# Side-chain replacements in a minibinder against adrenal ferredoxin

Target, adrenal ferredoxin: MPTKQQEQDKTCSEDKVTVNFINRDGETLTTKGKVGDSLLDVVVENNLDIDGFGACEGTLACSTCHLIFEQHIYEKLEAITDEENDMLDLAYGLTDRSRLGCQICLTKAMDNMTVRVPDAVSDARESIDMGMNSSKIE

Starting binder: SAYQRRLRKLIFKLLREVIERYKFVMNHKVSKKKIKNAIWMARELKYFAENFLESEKERKAVLKLGDRYIKELEKKLAQ

The predicted pose of the binder on its target:
Amino acid sequence: MPTKQQEQDKTCSEDKVTVNFINRDGETLTTKGKVGDSLLDVVVENNLDIDGFGACEGTLACSTCHLIFEQHIYEKLEAITDEENDMLDLAYGLTDRSRLGCQICLTKAMDNMTVRVPDAVSDARESIDMGMNSSKIE
Amino acid sequence: SAYQRRLRKLIFKLLREVIERYKFVMNHKVSKKKIKNAIWMARELKYFAENFLESEKERKAVLKLGDRYIKELEKKLAQ
């Protein structure tokens, strides 16, 4: 009965964490990543269906790996660099809990965290002509 | 300002990557994912130029290039 515990400990408890991505359509994509992988690595290696995510492949040439974190996770993230911060300043849908996923590497403290994928730039372009898009509902 | 110059530098770096990826995608057999990534980068370039590029002449040129690239990339994606 305990024979599977050692294998699970080697693959799950020490090196692996679970991450929940809330996609733009509201679907939650749950997957596992290795501690030390970036969130971009997690999306790419698991073929998550997040359209356009990480289009620049982590070179800080774009903001398409923009993710919104839970407050308690965000507070413990490594300090943002000036380079990331400047690119993030250009991102649509910026929040006070936003980071670029290619710059965030998994830690065990992130196990079972939820991150949200912001709205697409093409949707934002159409709505910008009419002002604030989601603020209309309230 | 120094901040505005940093943002413009980032936008032009993205422009260079968009051009290079467009040329590669249009001249080689690539996966649909690589075509989609090129489209997404071009869309982001247009958003950045529209909202953060101070020169109207540069903004118009970048938007026109972006529109052209997206149209051609979407045609290739549909094949």

Nothing was measured; all structures and binding effects described here were computed by a predictive model.

## Y to K at position 3, K to H at 34, W to K at 40, F to I at 48

In the starting binder, Y3 hydrogen-bonded to target D89, and K34 grazed target E57. W40 hydrogen-bonded to target D51 and rested on G52 and A120, while F48 covered target M87 and L90.

According to the prediction, these replacements made the binder far worse at holding the target. No reliable pose emerged, and no single replacement could be blamed. The starting binder remained the reference, meaning the best design so far.

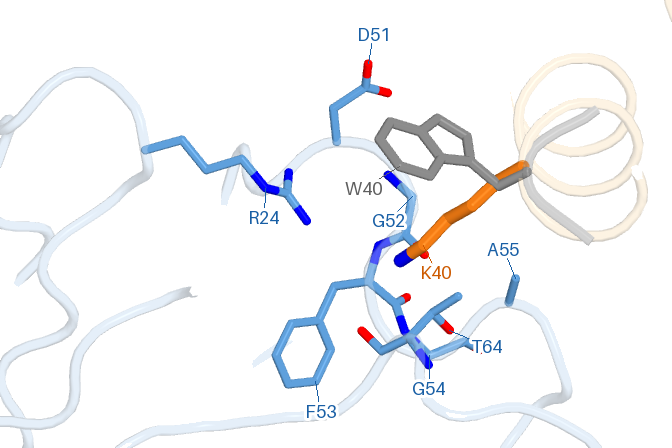
W to K at position 40, overlaid on the earlier pose near target D51 and G52, with the old side chain gray, the new one orange and target residues blue. In every panel, a dashed line is a polar contact in that particular model; the text follows the consensus of the predictions, so the two can differ.

## E to N at position 17, K to I at 36, N to L at 37, W to D at 40

Binder E17 brushed target C56, T59 and A61, and N37 lay against target A55. K36 skimmed target D51, the hydrogen-bond partner of binder W40.

The set was a large predicted loss for binding and was dropped. The mutant could not be placed with confidence, although an aspartate near target D51 might have been repelled.

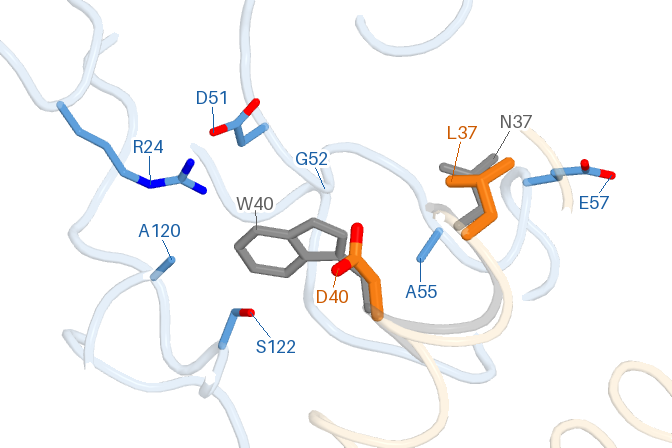
W to D at position 40 and N to L at 37, near target D51, G52 and A55.

## E to L at position 44

E44, on the binder's second helix, nestled against target C62, S63 and T64, hydrogen-bonding to the backbone and side chain of S63.

With leucine in place, the binder fell far below the reference in the prediction, and its pose was uncertain. Leucine's side chain cannot form hydrogen bonds, which suggested that this site needed a polar group.

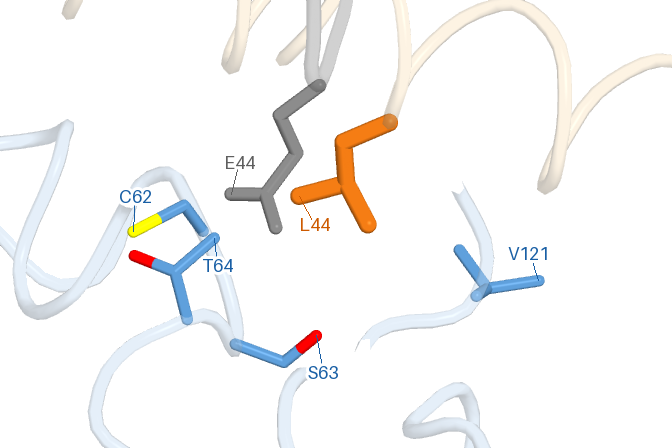
E to L at position 44, beside target C62, S63 and T64.

## L to Y at position 7

L7, on the binder's first helix, leaned on target L90.

As modelled, tyrosine made the binder about as good at holding the target, so leucine stayed. The ring also met target L90, probably preserving the hydrophobic contact, although binder Y3 lost its hydrogen bond to target D89.

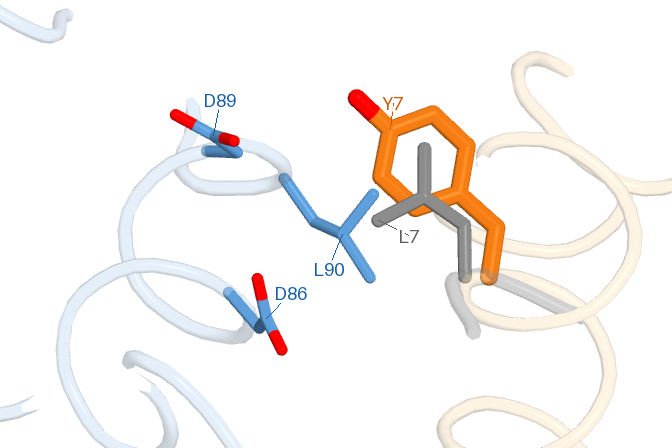
L to Y at position 7, with target D86, D89 and L90.

## Y to H at position 3, R to A at 21, W to K at 40, E to S at 44

Binder Y3, R21, W40 and E44 hydrogen-bonded to target D89, the A55 backbone, D51 and S63, respectively.

Replacing them was a heavy computed loss for binding. The discarded mutant had no trustworthy pose, so its contacts could not reveal the cause.

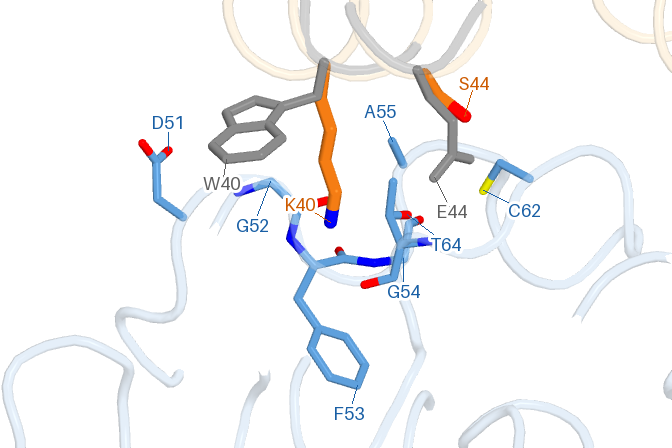
W to K at position 40 and E to S at 44, overlaid on the earlier pose near target D51, C62 and T64.

## L to F at position 14

L14, on the binder's first helix, only just reached target A61.

With phenylalanine there, the binder was predicted to underperform the reference badly. The ring pressed on target A61 and C62, yet the added contact did not help, perhaps because it was too bulky for the space beside this loop.

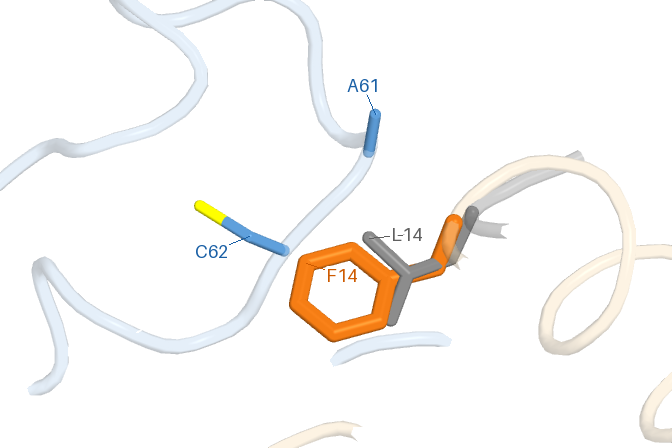
L to F at position 14, next to target A61 and C62.

## L to V at position 14, N to M at 37, E to T at 44, Y to F at 47

Binder L14 grazed target A61, N37 met target A55, E44 bonded to target S63, and Y47 lay against target Y92 and V121.

The prediction left this mutant no better or worse at holding the target, and it was not kept. In a shifted pose, V14, M37 and F47 retained those partners, while T44 touched target C62 without bonding to S63. New contacts from binder R21 to target C56 and from binder M41 to target A61 may have compensated.

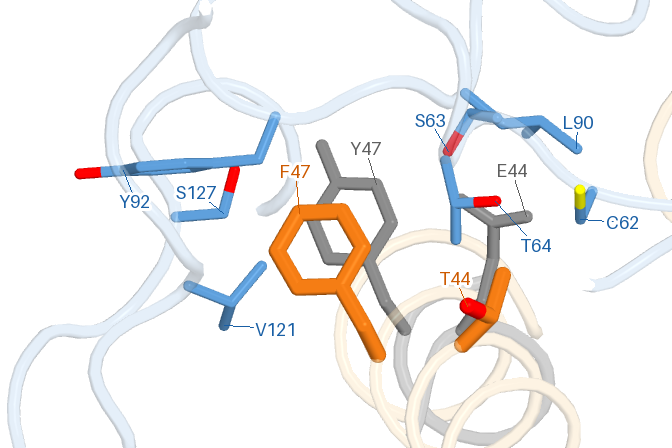
Y to F at position 47 and E to T at 44, near target C62, S63, Y92 and V121.

## R to K at position 68

R68, on the binder's third helix, had no lasting contact with the target.

Lysine was a predicted gain for binding, and this mutant became the reference. K68 had no stable target partner either, so the contacts did not explain the improvement.

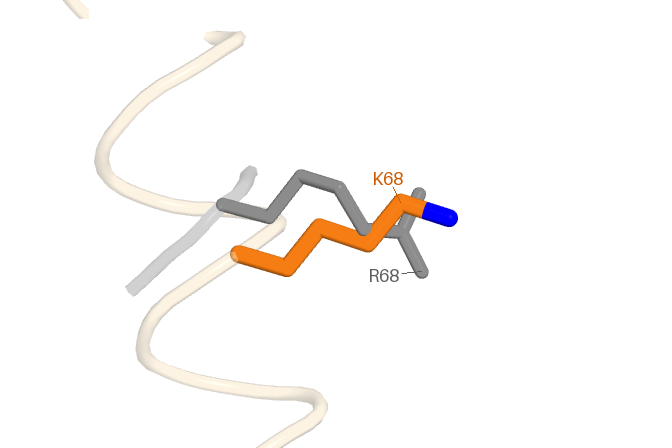
R to K at position 68, with no target residue near enough to draw.

## L to V at position 7, K to I at 13, R to I at 21, E to R at 50

In the new reference, L7 touched target D86 and L90. Binder K13 and R21 hydrogen-bonded to the target backbone at T59 and A55, respectively, and E50 formed a salt bridge with target R125.

With these replacements, the modelled binder trailed far behind the reference and found no dependable pose. Lost hydrogen bonds and an arginine facing target R125 were plausible causes, but neither was tested alone.

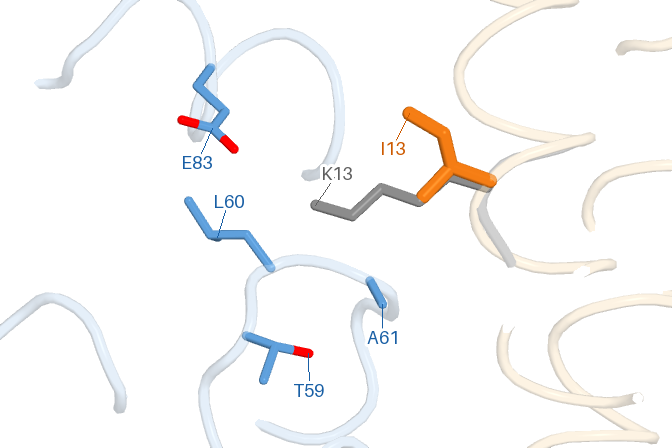
K to I at position 13, overlaid on the earlier pose near target T59, L60 and A61.

## F to K at position 48

F48, on the binder's second helix, sat on the target's hydrophobic M87 and L90.

According to the prediction, lysine made the binder better at holding the target, and it joined K68 in the reference. K48 still lay along target L90 and hydrogen-bonded to its backbone and to target S63, whose side chain lost its bond to binder E44. Binder L14 also settled against target A61 and M87. A slim, flexible chain may have fitted here more easily than a ring.

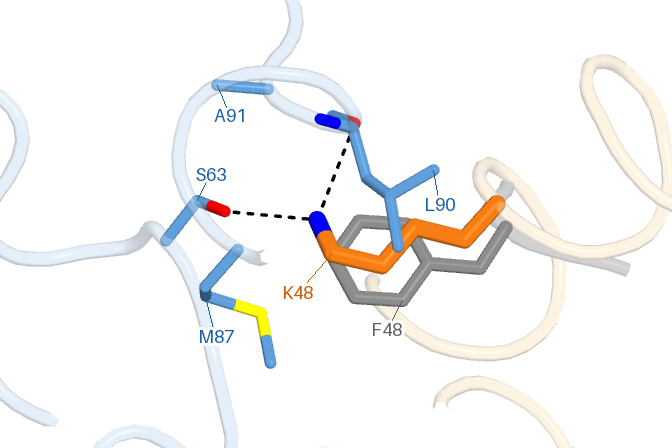
F to K at position 48, among target S63, M87, L90 and A91.

## R to E at position 21, R to M at 43, Y to R at 47, I to K at 70

Binder R21 bonded to the target backbone at A55 and C56, R43 brushed target V121 and S122, and Y47 covered target Y92 and V121. Binder I70 had no consistent target partner.

The combination was a large loss for predicted binding and was set aside. The pose moved, E21 lost hold of the target loop, and R47 bonded to the backbone of target L90 while leaving V121. Binder M43 and K70 made only glancing contacts. Looser packing around target A55 and C56 may have contributed.

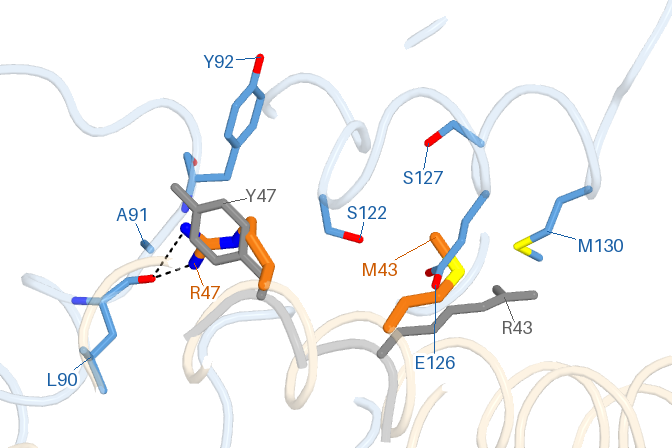
Y to R at position 47 and R to M at 43, near target L90, Y92 and S122.

## W to N at position 40

W40, on the binder's second helix, spanned target D51, G52, A120 and S122.

With asparagine in place, the binder greatly underperformed the reference in the prediction. N40 reached only target G52, suggesting that the broad ring was needed to bridge this surface. The earlier mutants lacking W40 fitted that reading.

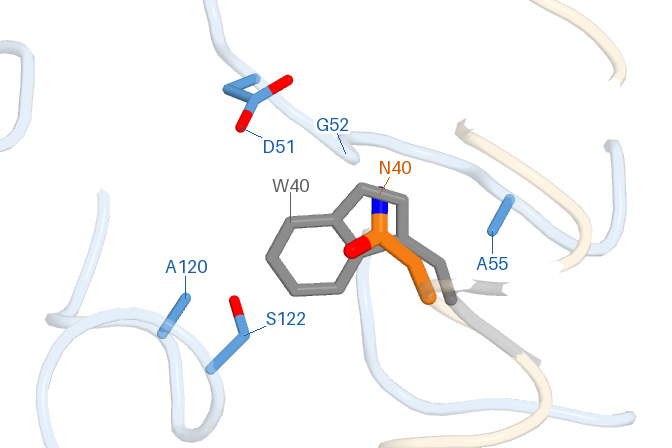
W to N at position 40, with target D51, G52, A120 and S122.

## R to N at position 16, E to I at 17, E to D at 44, E to K at 72

Binder E17 skimmed target A61, while E44 touched target S63 and T64 and bonded to the S63 backbone. Binder R16 and E72 made no persistent target contact.

Together, the replacements were predicted to make the binder better at holding the target, and all entered the reference. I17 rested on target A61, and D44 kept the backbone bond while touching target C62 and T64. Binder N16 and K72 stayed unengaged, and K34 gained a salt bridge to target E57. A closer fit to this loop may have helped, but no replacement could be credited alone.

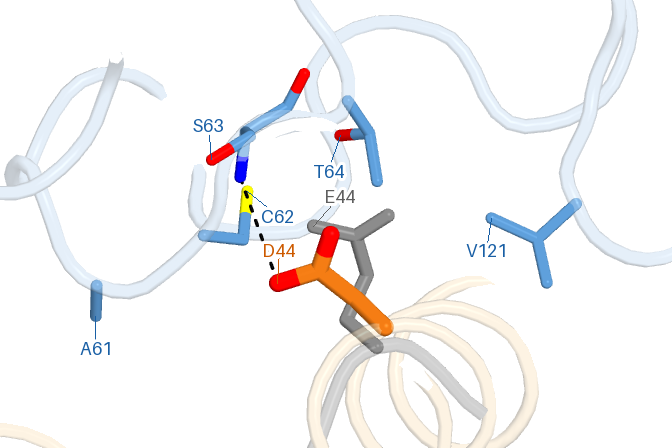
E to D at position 44, beside target C62, S63 and T64.

## K to R at position 48

Binder K48 now hydrogen-bonded to target S63 and lay along L90.

Arginine was a steep computed loss for binding and was rejected. It kept those contacts and added a bond to the backbone of target M87, while binder D44 lost its packing against target T64. With the charge unchanged, arginine's wider tip was a possible cause.

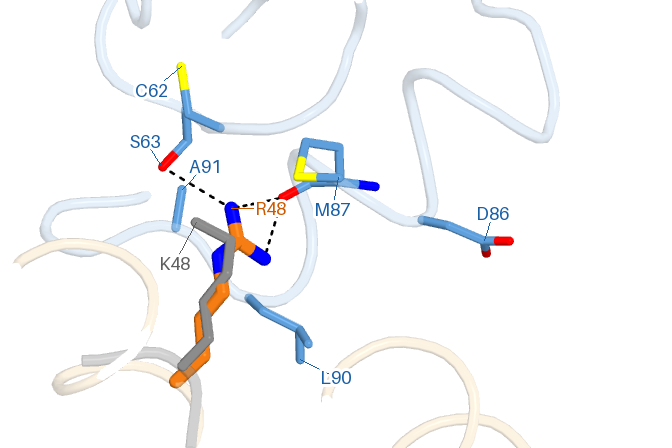
K to R at position 48, near target S63, M87 and L90.

## L to Y at position 10

L10, on the binder's first helix, fitted against D86, M87 and L90 of a target helix.

With tyrosine in place, the binder was predicted to underperform the reference. Y10 hydrogen-bonded to target D86 but left L90, and in the shifted pose binder L14 and I17 lost their packing on target A61. The larger ring probably displaced its neighbors.

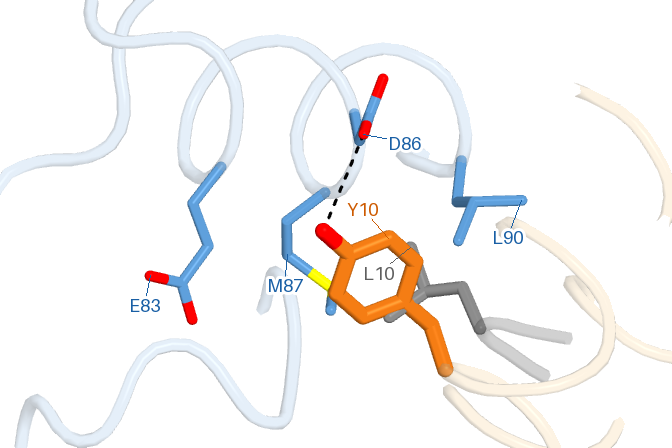
L to Y at position 10, with target D86, M87 and L90.

## K to M at position 48

The reference still had K48, linking target S63 and L90.

According to the prediction, methionine left the binder about equally able to hold the target, so lysine stayed. M48 rested on target M87 and L90, and binder D44 picked up a bond to the side chain of target S63. This suggested that a slender shape mattered more than charge.

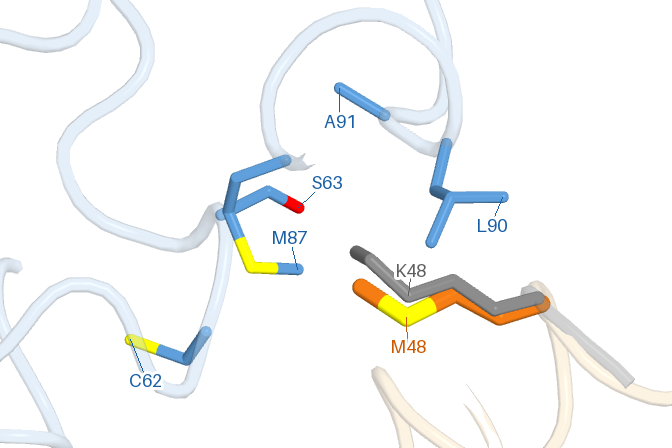
K to M at position 48, near target S63, M87 and L90.

## The final design and what the target wanted

The best design, predicted to bind far better than the start, carried R to N at position 16, E to I at 17, E to D at 44, F to K at 48, R to K at 68 and E to K at 72.

Final binder: SAYQRRLRKLIFKLLNIVIERYKFVMNHKVSKKKIKNAIWMARDLKYKAENFLESEKERKAVLKLGDKYIKKLEKKLAQ

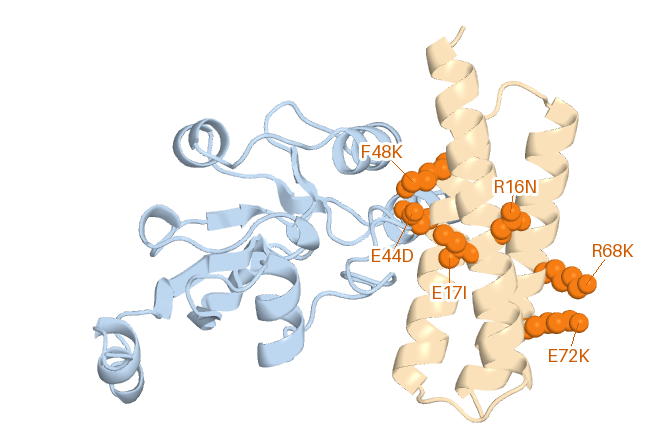
The final complex, with the target pale blue, the binder pale orange and the replaced side chains as orange spheres.

The predictions favored an interface carried by the binder's first two helices. On the second, they preferred tryptophan at position 40, a polar residue such as aspartate at 44 facing target C62 to T64, and a slender lysine or methionine at 48. An aromatic residue at 47 and glutamate at 50, opposite target R125, persisted but were never tested alone. On the first helix, they favored aliphatic side chains at 10 and 14, and possibly 17, while 7 accepted leucine or tyrosine.

The predictions argued against shrinking W40, placing leucine at 44 or arginine at 48, and putting rings at 10 or 14, even when such replacements added a contact or hydrogen bond.